Substitutions in a minibinder against human Mucin-6

The target was human Mucin-6 (MUC6).

Target sequence: GHCSLEGGSFVTTFDARPYRFHGTCTYILLQSPQLPEDGALMAVYDKSGVSHSETSLVAVVYLSRQDKIVISQDEVVTNNGEAKWLPYKTRNITVFRQTSTHLQMATSFGLELVVQLRPIFQAYVTVGPQFRGQTRGLCGNFNGDTTDDFTTSMGIAEGTASLFVDSWRAGNCPAALERETDPCS

Starting binder sequence: DTLREEAERLYDEARKLMEEAIRAFEAGNFEEAFRLAMEAGRLITEAIRLAAEAIKEGDDDPWTILLLRYAEWLAEIVEEFIERVAEEL

However plausible they seem, the structures and binding effects described here were computed rather than measured.

(1) E57K+D60T lowered predicted affinity relative to the starting design, which served as the parent. Binder position 57, in helix 2, made no lasting contact with the target as either glutamate or lysine. In the loop that follows, Asp60 had also been free of the target, whereas Thr60 rested against target Asn172. Meanwhile, binder Leu66 in helix 3 lost its contact with target Leu63. The new loop contact therefore brought no net benefit, and the decline could not be assigned to either substitution alone.

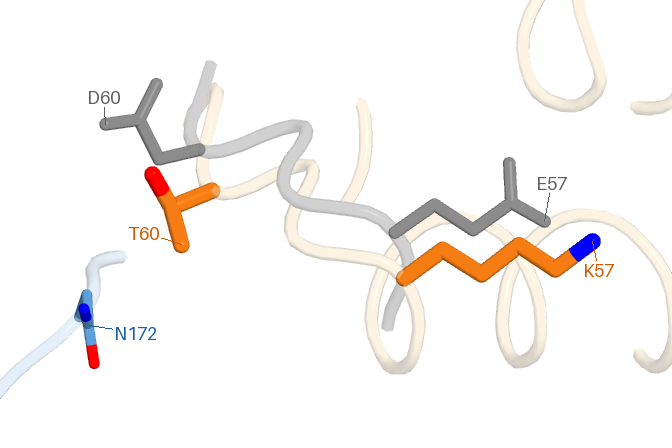
Binder substitutions D60T and E57K with target Asn172, showing old side chains in gray, new ones in orange and the target in blue. These views use one predicted model apiece and draw its polar contacts as dashes; the text counts only contacts that most of the models share.

(2) E8L+D60T left predicted affinity about the same. Binder Glu8, in helix 1, had lain against target Arg65 and formed a salt bridge with it, but the uncharged Leu8 only brushed that residue. Binder Thr60 grazed target Asn172, and binder Leu66 again parted from target Leu63. The Glu8 salt bridge appeared dispensable in this setting, perhaps because binder Asp12 also paired with target Arg65. The parent was retained.

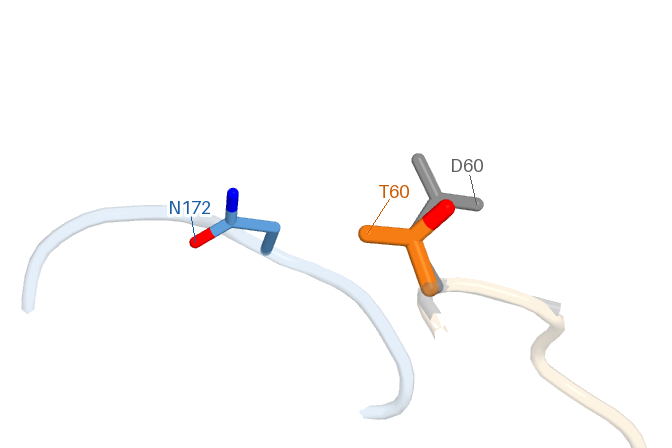
Binder substitution D60T with target Asn172.

(3) A86E had no appreciable effect on predicted binding and was not adopted. Neither alanine nor glutamate at this position, near the end of binder helix 3, engaged the target. The contact between binder Leu66 and target Leu63 disappeared here too, suggesting that its loss alone did not account for the decline in mutant 1.

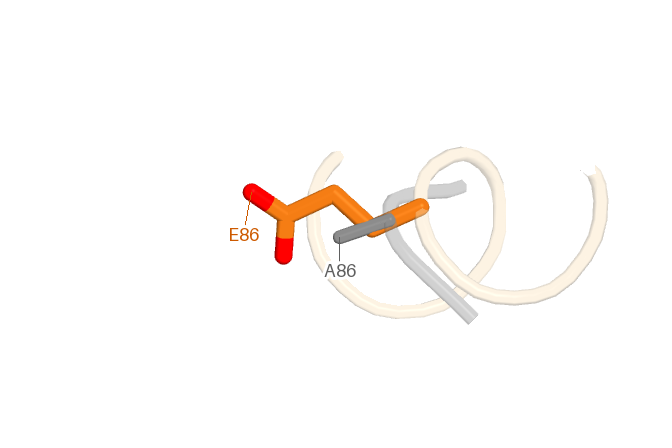
Binder substitution A86E, with no target residue near enough to be shown.

(4) With D60E, predicted affinity stayed level with that of the parent. Glutamate kept the negative charge of the binder loop residue while adding a methylene group, and it settled against target Asn172. Reaching this polar target residue seemed to be worth little in itself, and the starting design remained the parent.

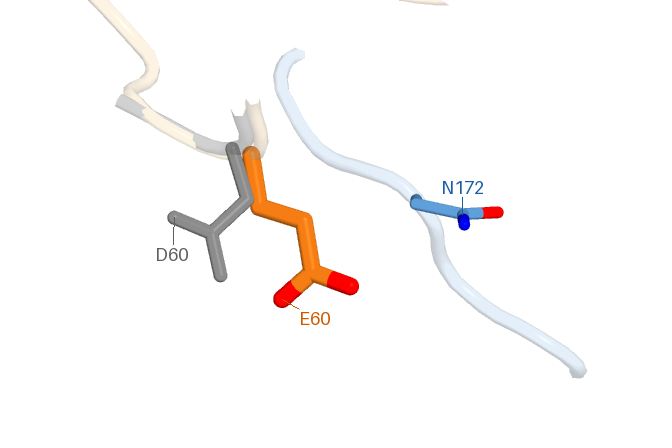
Binder substitution D60E with target Asn172.

(5) D60T+E72Q was predicted to weaken binding slightly. Binder Thr60 made only glancing contact with target Gly171 and Asn172. Position 72, in binder helix 3, skimmed target Ser153 and Met154 whether it carried an acid or a neutral amide, and binder Leu66 again lost target Leu63. These small shifts gave no clear explanation for the result. None of the three mutants containing Thr60 had improved on the parent.

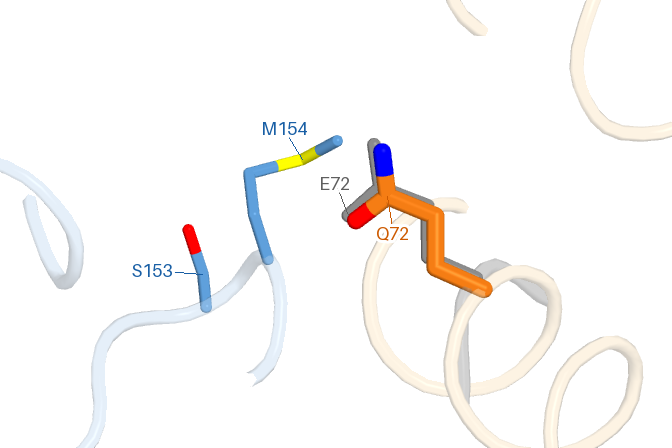
Binder substitution E72Q with target Ser153 and Met154.

(6) Predicted affinity was higher for E57K+D60E+I65Y+L74F, which became the new parent. In binder helix 3, Tyr65 took the place of isoleucine against target Ala170 and Gly171. Such small residues leave the backbone of a loop accessible, and a flat aromatic ring may have covered it better than a branched aliphatic chain. Binder Glu60 met target Asn172, as it had without benefit in mutant 4, while positions 57 and 74 had no sustained target contact before or after. Tyr65 was thus a plausible contributor, although this mutant did not separate the four substitutions.

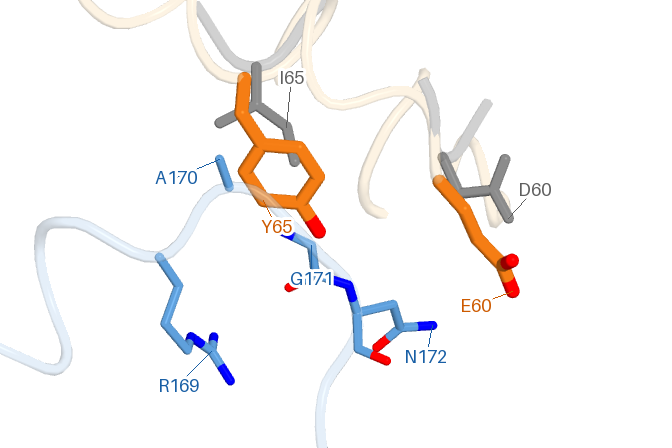
Binder substitutions I65Y and D60E with target Arg169, Ala170, Gly171 and Asn172.

(7) D59S+Y65I+F74L was predicted to weaken binding and was discarded. The restored binder Ile65 still lay against target Ala170 and Gly171, and neither loop position 59 nor position 74 engaged the target in either form. Elsewhere, the salt bridge between binder Glu8 and target Arg65 was lost. The result was consistent with a preference for an aromatic ring at position 65, but indirect effects of the other two substitutions could not be excluded.

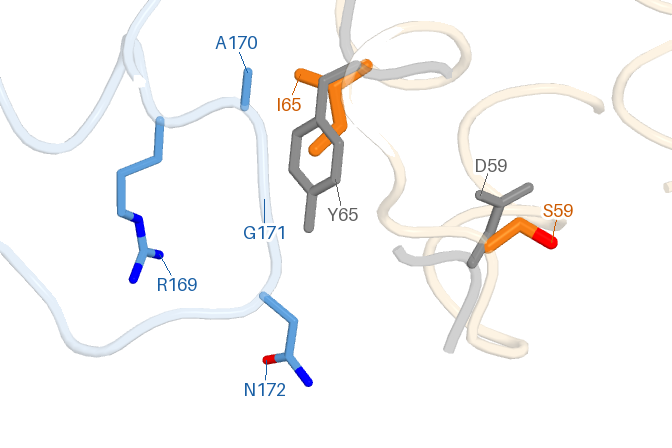
Binder substitutions Y65I and D59S with target residues Arg169 to Asn172.

(8) Y65F+A86E roughly matched the parent in predicted affinity. Binder Phe65 covered target Ala170 and Gly171 as tyrosine had, and position 86 stayed out of the interface. Binder Arg69 gained hydrogen bonds to target Ser153 and the backbone of target Ser167, with no evident net gain. Since A86E alone had been neutral, the ring at position 65 probably mattered more than its hydroxyl group in this background. The parent, with Tyr65, was kept.

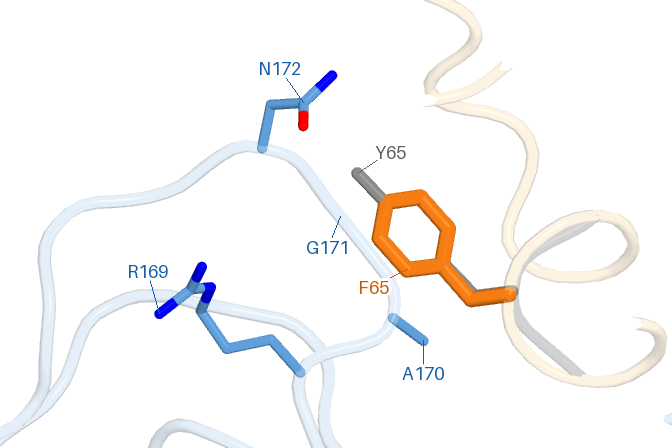
Binder substitution Y65F with target residues Arg169 to Asn172.

(9) I22R+M38E+L50R gave slightly higher predicted affinity, and all three substitutions were carried forward. They replaced hydrophobic side chains with charged ones at position 22 in binder helix 1 and positions 38 and 50 in helix 2. None of the old or new residues made stable contact with the target, so the contacts did not explain the gain. An effect on the helical bundle or its charge distribution was possible.

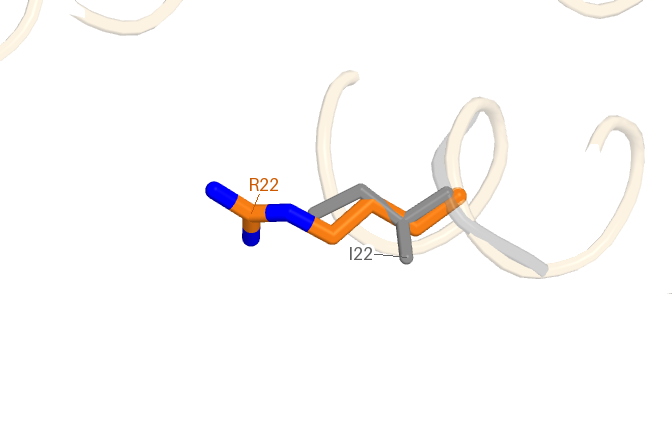
Binder substitution I22R, with no target residue within drawing range.

(10) For Y11F+R22E+A52Y, predicted affinity was essentially unchanged, and the parent stood. Binder Tyr11, in helix 1, had formed a hydrogen bond with target Asp38; Phe11, lacking the hydroxyl, only grazed target Asp38 and Arg65. In binder helix 2, the bulky Tyr52 just reached target Met154, which alanine had not, and position 22 remained out of contact. Binder Arg15 came close to the similarly charged target Arg65. The hydrogen bond from Tyr11 appeared to contribute little, unless the other substitutions offset its loss.

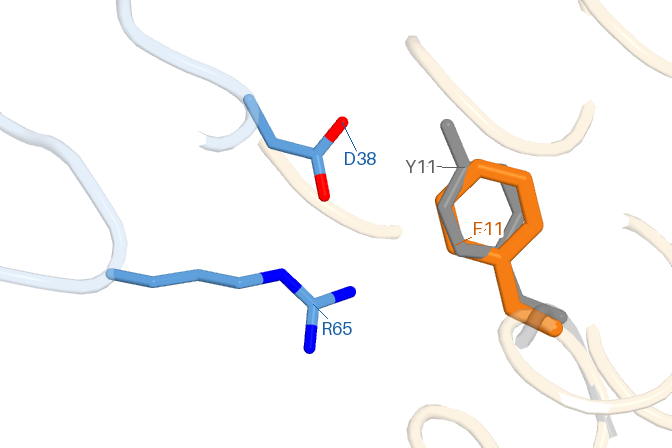
Binder substitution Y11F with target Asp38 and Arg65.

(11) R22E+K57E was predicted neither to strengthen nor to weaken binding, and it did not replace the parent. Both binder positions lay outside the interface before and after substitution. Tolerance of two positive-to-negative reversals suggested that the gain in mutant 9 had not depended on a positive charge at position 22.

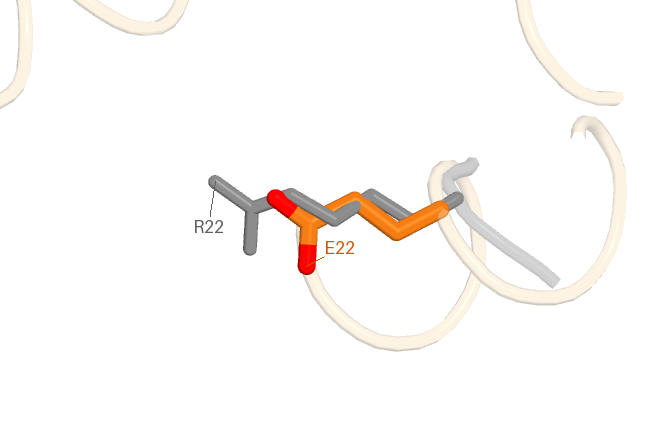
Binder substitution R22E, with no target residue close enough to appear.

(12) Y11F+R22E+T45E made little difference to predicted affinity. Binder Phe11 again exchanged the hydrogen bond to target Asp38 for marginal contact with target Asp38 and Arg65, and binder Arg15 again approached that arginine. Position 22 and position 45, in binder helix 2, stayed clear of the target. Binder Trp63 gained contact with target Ser64, and binder Leu66 with target Ile28. As in mutant 10, the hydroxyl at position 11 seemed expendable, but the mutant offered no advantage and was set aside.

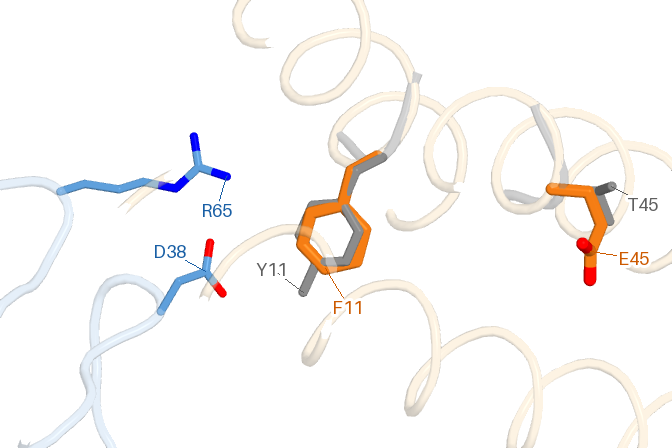
Binder substitutions Y11F and T45E with target Asp38 and Arg65.

(13) R22E+K57E+E60D was predicted to strengthen binding slightly and became the parent. Binder Glu60 had rested against target Asn172, whereas the shorter Asp60 lightly touched target Ala170, Gly171 and Asn172. Only E60D distinguished this mutant from the neutral mutant 11, which pointed to it as the source of the small gain. In the resulting structure, binder Tyr65 also lay against target Arg169 and formed hydrogen bonds to the backbone of target Gly171 and Asn172. Aspartate may have left more room for the tyrosine, which would fit the equivalence of the two acids in mutant 4, where position 65 was isoleucine.

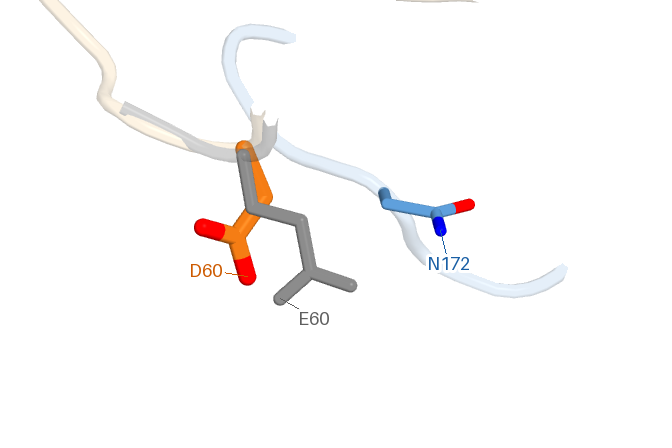
Binder substitution E60D with target Asn172.

(14) Predicted affinity was far lower for E8W+W73I. The mutant could not be placed reliably on the target, so its contacts were unknown. In the parent, binder Trp73 in helix 3 spanned two target loops, touching Gln31, Ser32 and Pro33 on one and Gln134, Thr135 and Arg136 on the other. Isoleucine was probably too small to cover both. The mutant also lacked the binder Glu8 that had paired with target Arg65, but that loss had been tolerated in mutant 2. Removal of Trp73 was therefore the likelier cause, although the bulk of Trp8 might also have interfered. Neither substitution was kept.

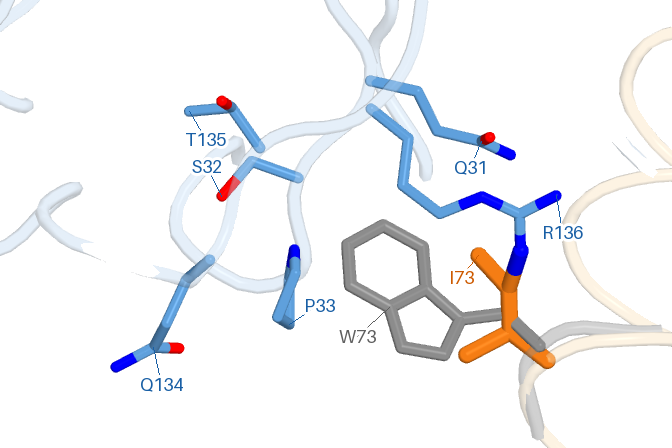
Binder substitution W73I with target Gln31, Ser32, Pro33, Gln134, Thr135 and Arg136.

(15) Y65T slightly lowered predicted affinity, leaving the parent in place. Binder Tyr65 had extended across target Arg169, Ala170 and Gly171 and formed hydrogen bonds to the target backbone, whereas the short Thr65 retained only Ala170. Elsewhere, binder Leu66 and Arg69 lost target Leu63 and Ile28, respectively, while binder Glu8 and Trp63 gained close contact with target Arg65 and Ser64. This single substitution showed a modest advantage for tyrosine, most plausibly from fuller coverage of the target loop.

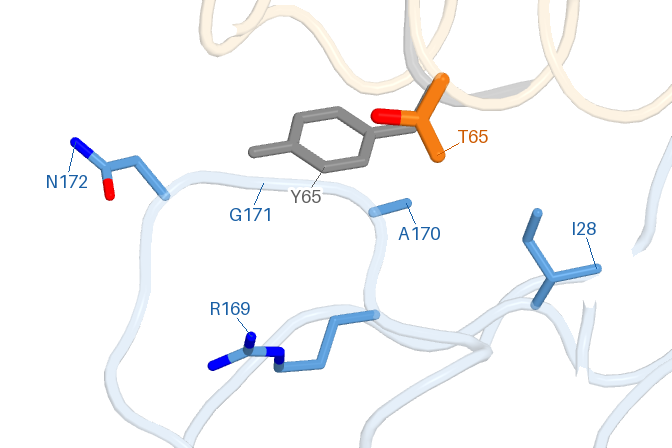
Binder substitution Y65T with target Ile28 and Arg169 to Asn172.

The best design overall was mutant 13, whose predicted affinity was far higher than that of the starting design and whose interface was modelled with confidence. It differed from the start by I22E+M38E+L50R+I65Y+L74F, and of these residues only Tyr65 steadily contacted the target.

Final binder sequence: DTLREEAERLYDEARKLMEEAERAFEAGNFEEAFRLAEEAGRLITEAIRRAAEAIKEGDDDPWTYLLLRYAEWFAEIVEEFIERVAEEL

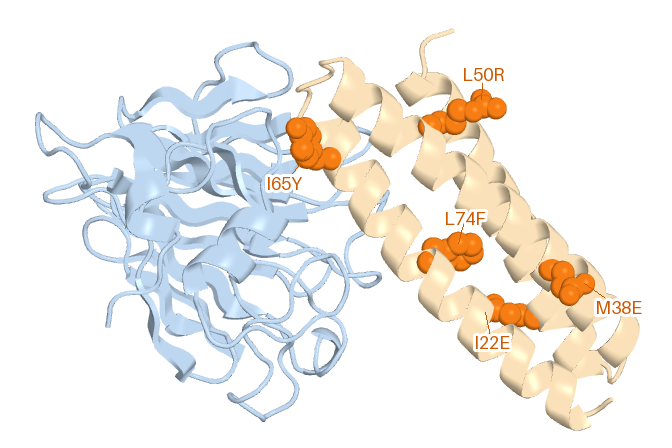
The final complex, with the target in pale blue, the binder in pale orange and side chains that differ from the start as orange spheres.

The predictions favored a binder that met MUC6 mainly through helix 3, with large aromatic side chains laid over the target's loops. These included Trp73 across the target loops around Ser32 and Thr135, and tyrosine or phenylalanine at position 65 against target Ala170 and Gly171. Several other helix 3 residues carried the interface but were never varied. Pro62, Trp63 and Leu66 together covered the hydrophobic patch of target Ala40, Met42 and Leu63. Binder Arg69 lay against target Ile28, Ser153 and Trp168, binder Tyr70 formed hydrogen bonds to the backbone of target Ser32 and Gly39, and binder Glu76 paired with target Arg136.

On helix 1, the favored design offered complementary charges, with Glu8 and Asp12 facing target Arg65 and Arg15 facing target Asp38, although leucine at binder position 8 and phenylalanine at 11 were tolerated. Aspartate was slightly preferred at binder position 60 alongside Tyr65, and charged residues were well accepted at positions 22, 38 and 50, outside the interface. The predictions gave no support to threonine at position 60, and they argued against small or branched residues at 65 and, most strongly, against shrinking Trp73 while adding bulk at position 8.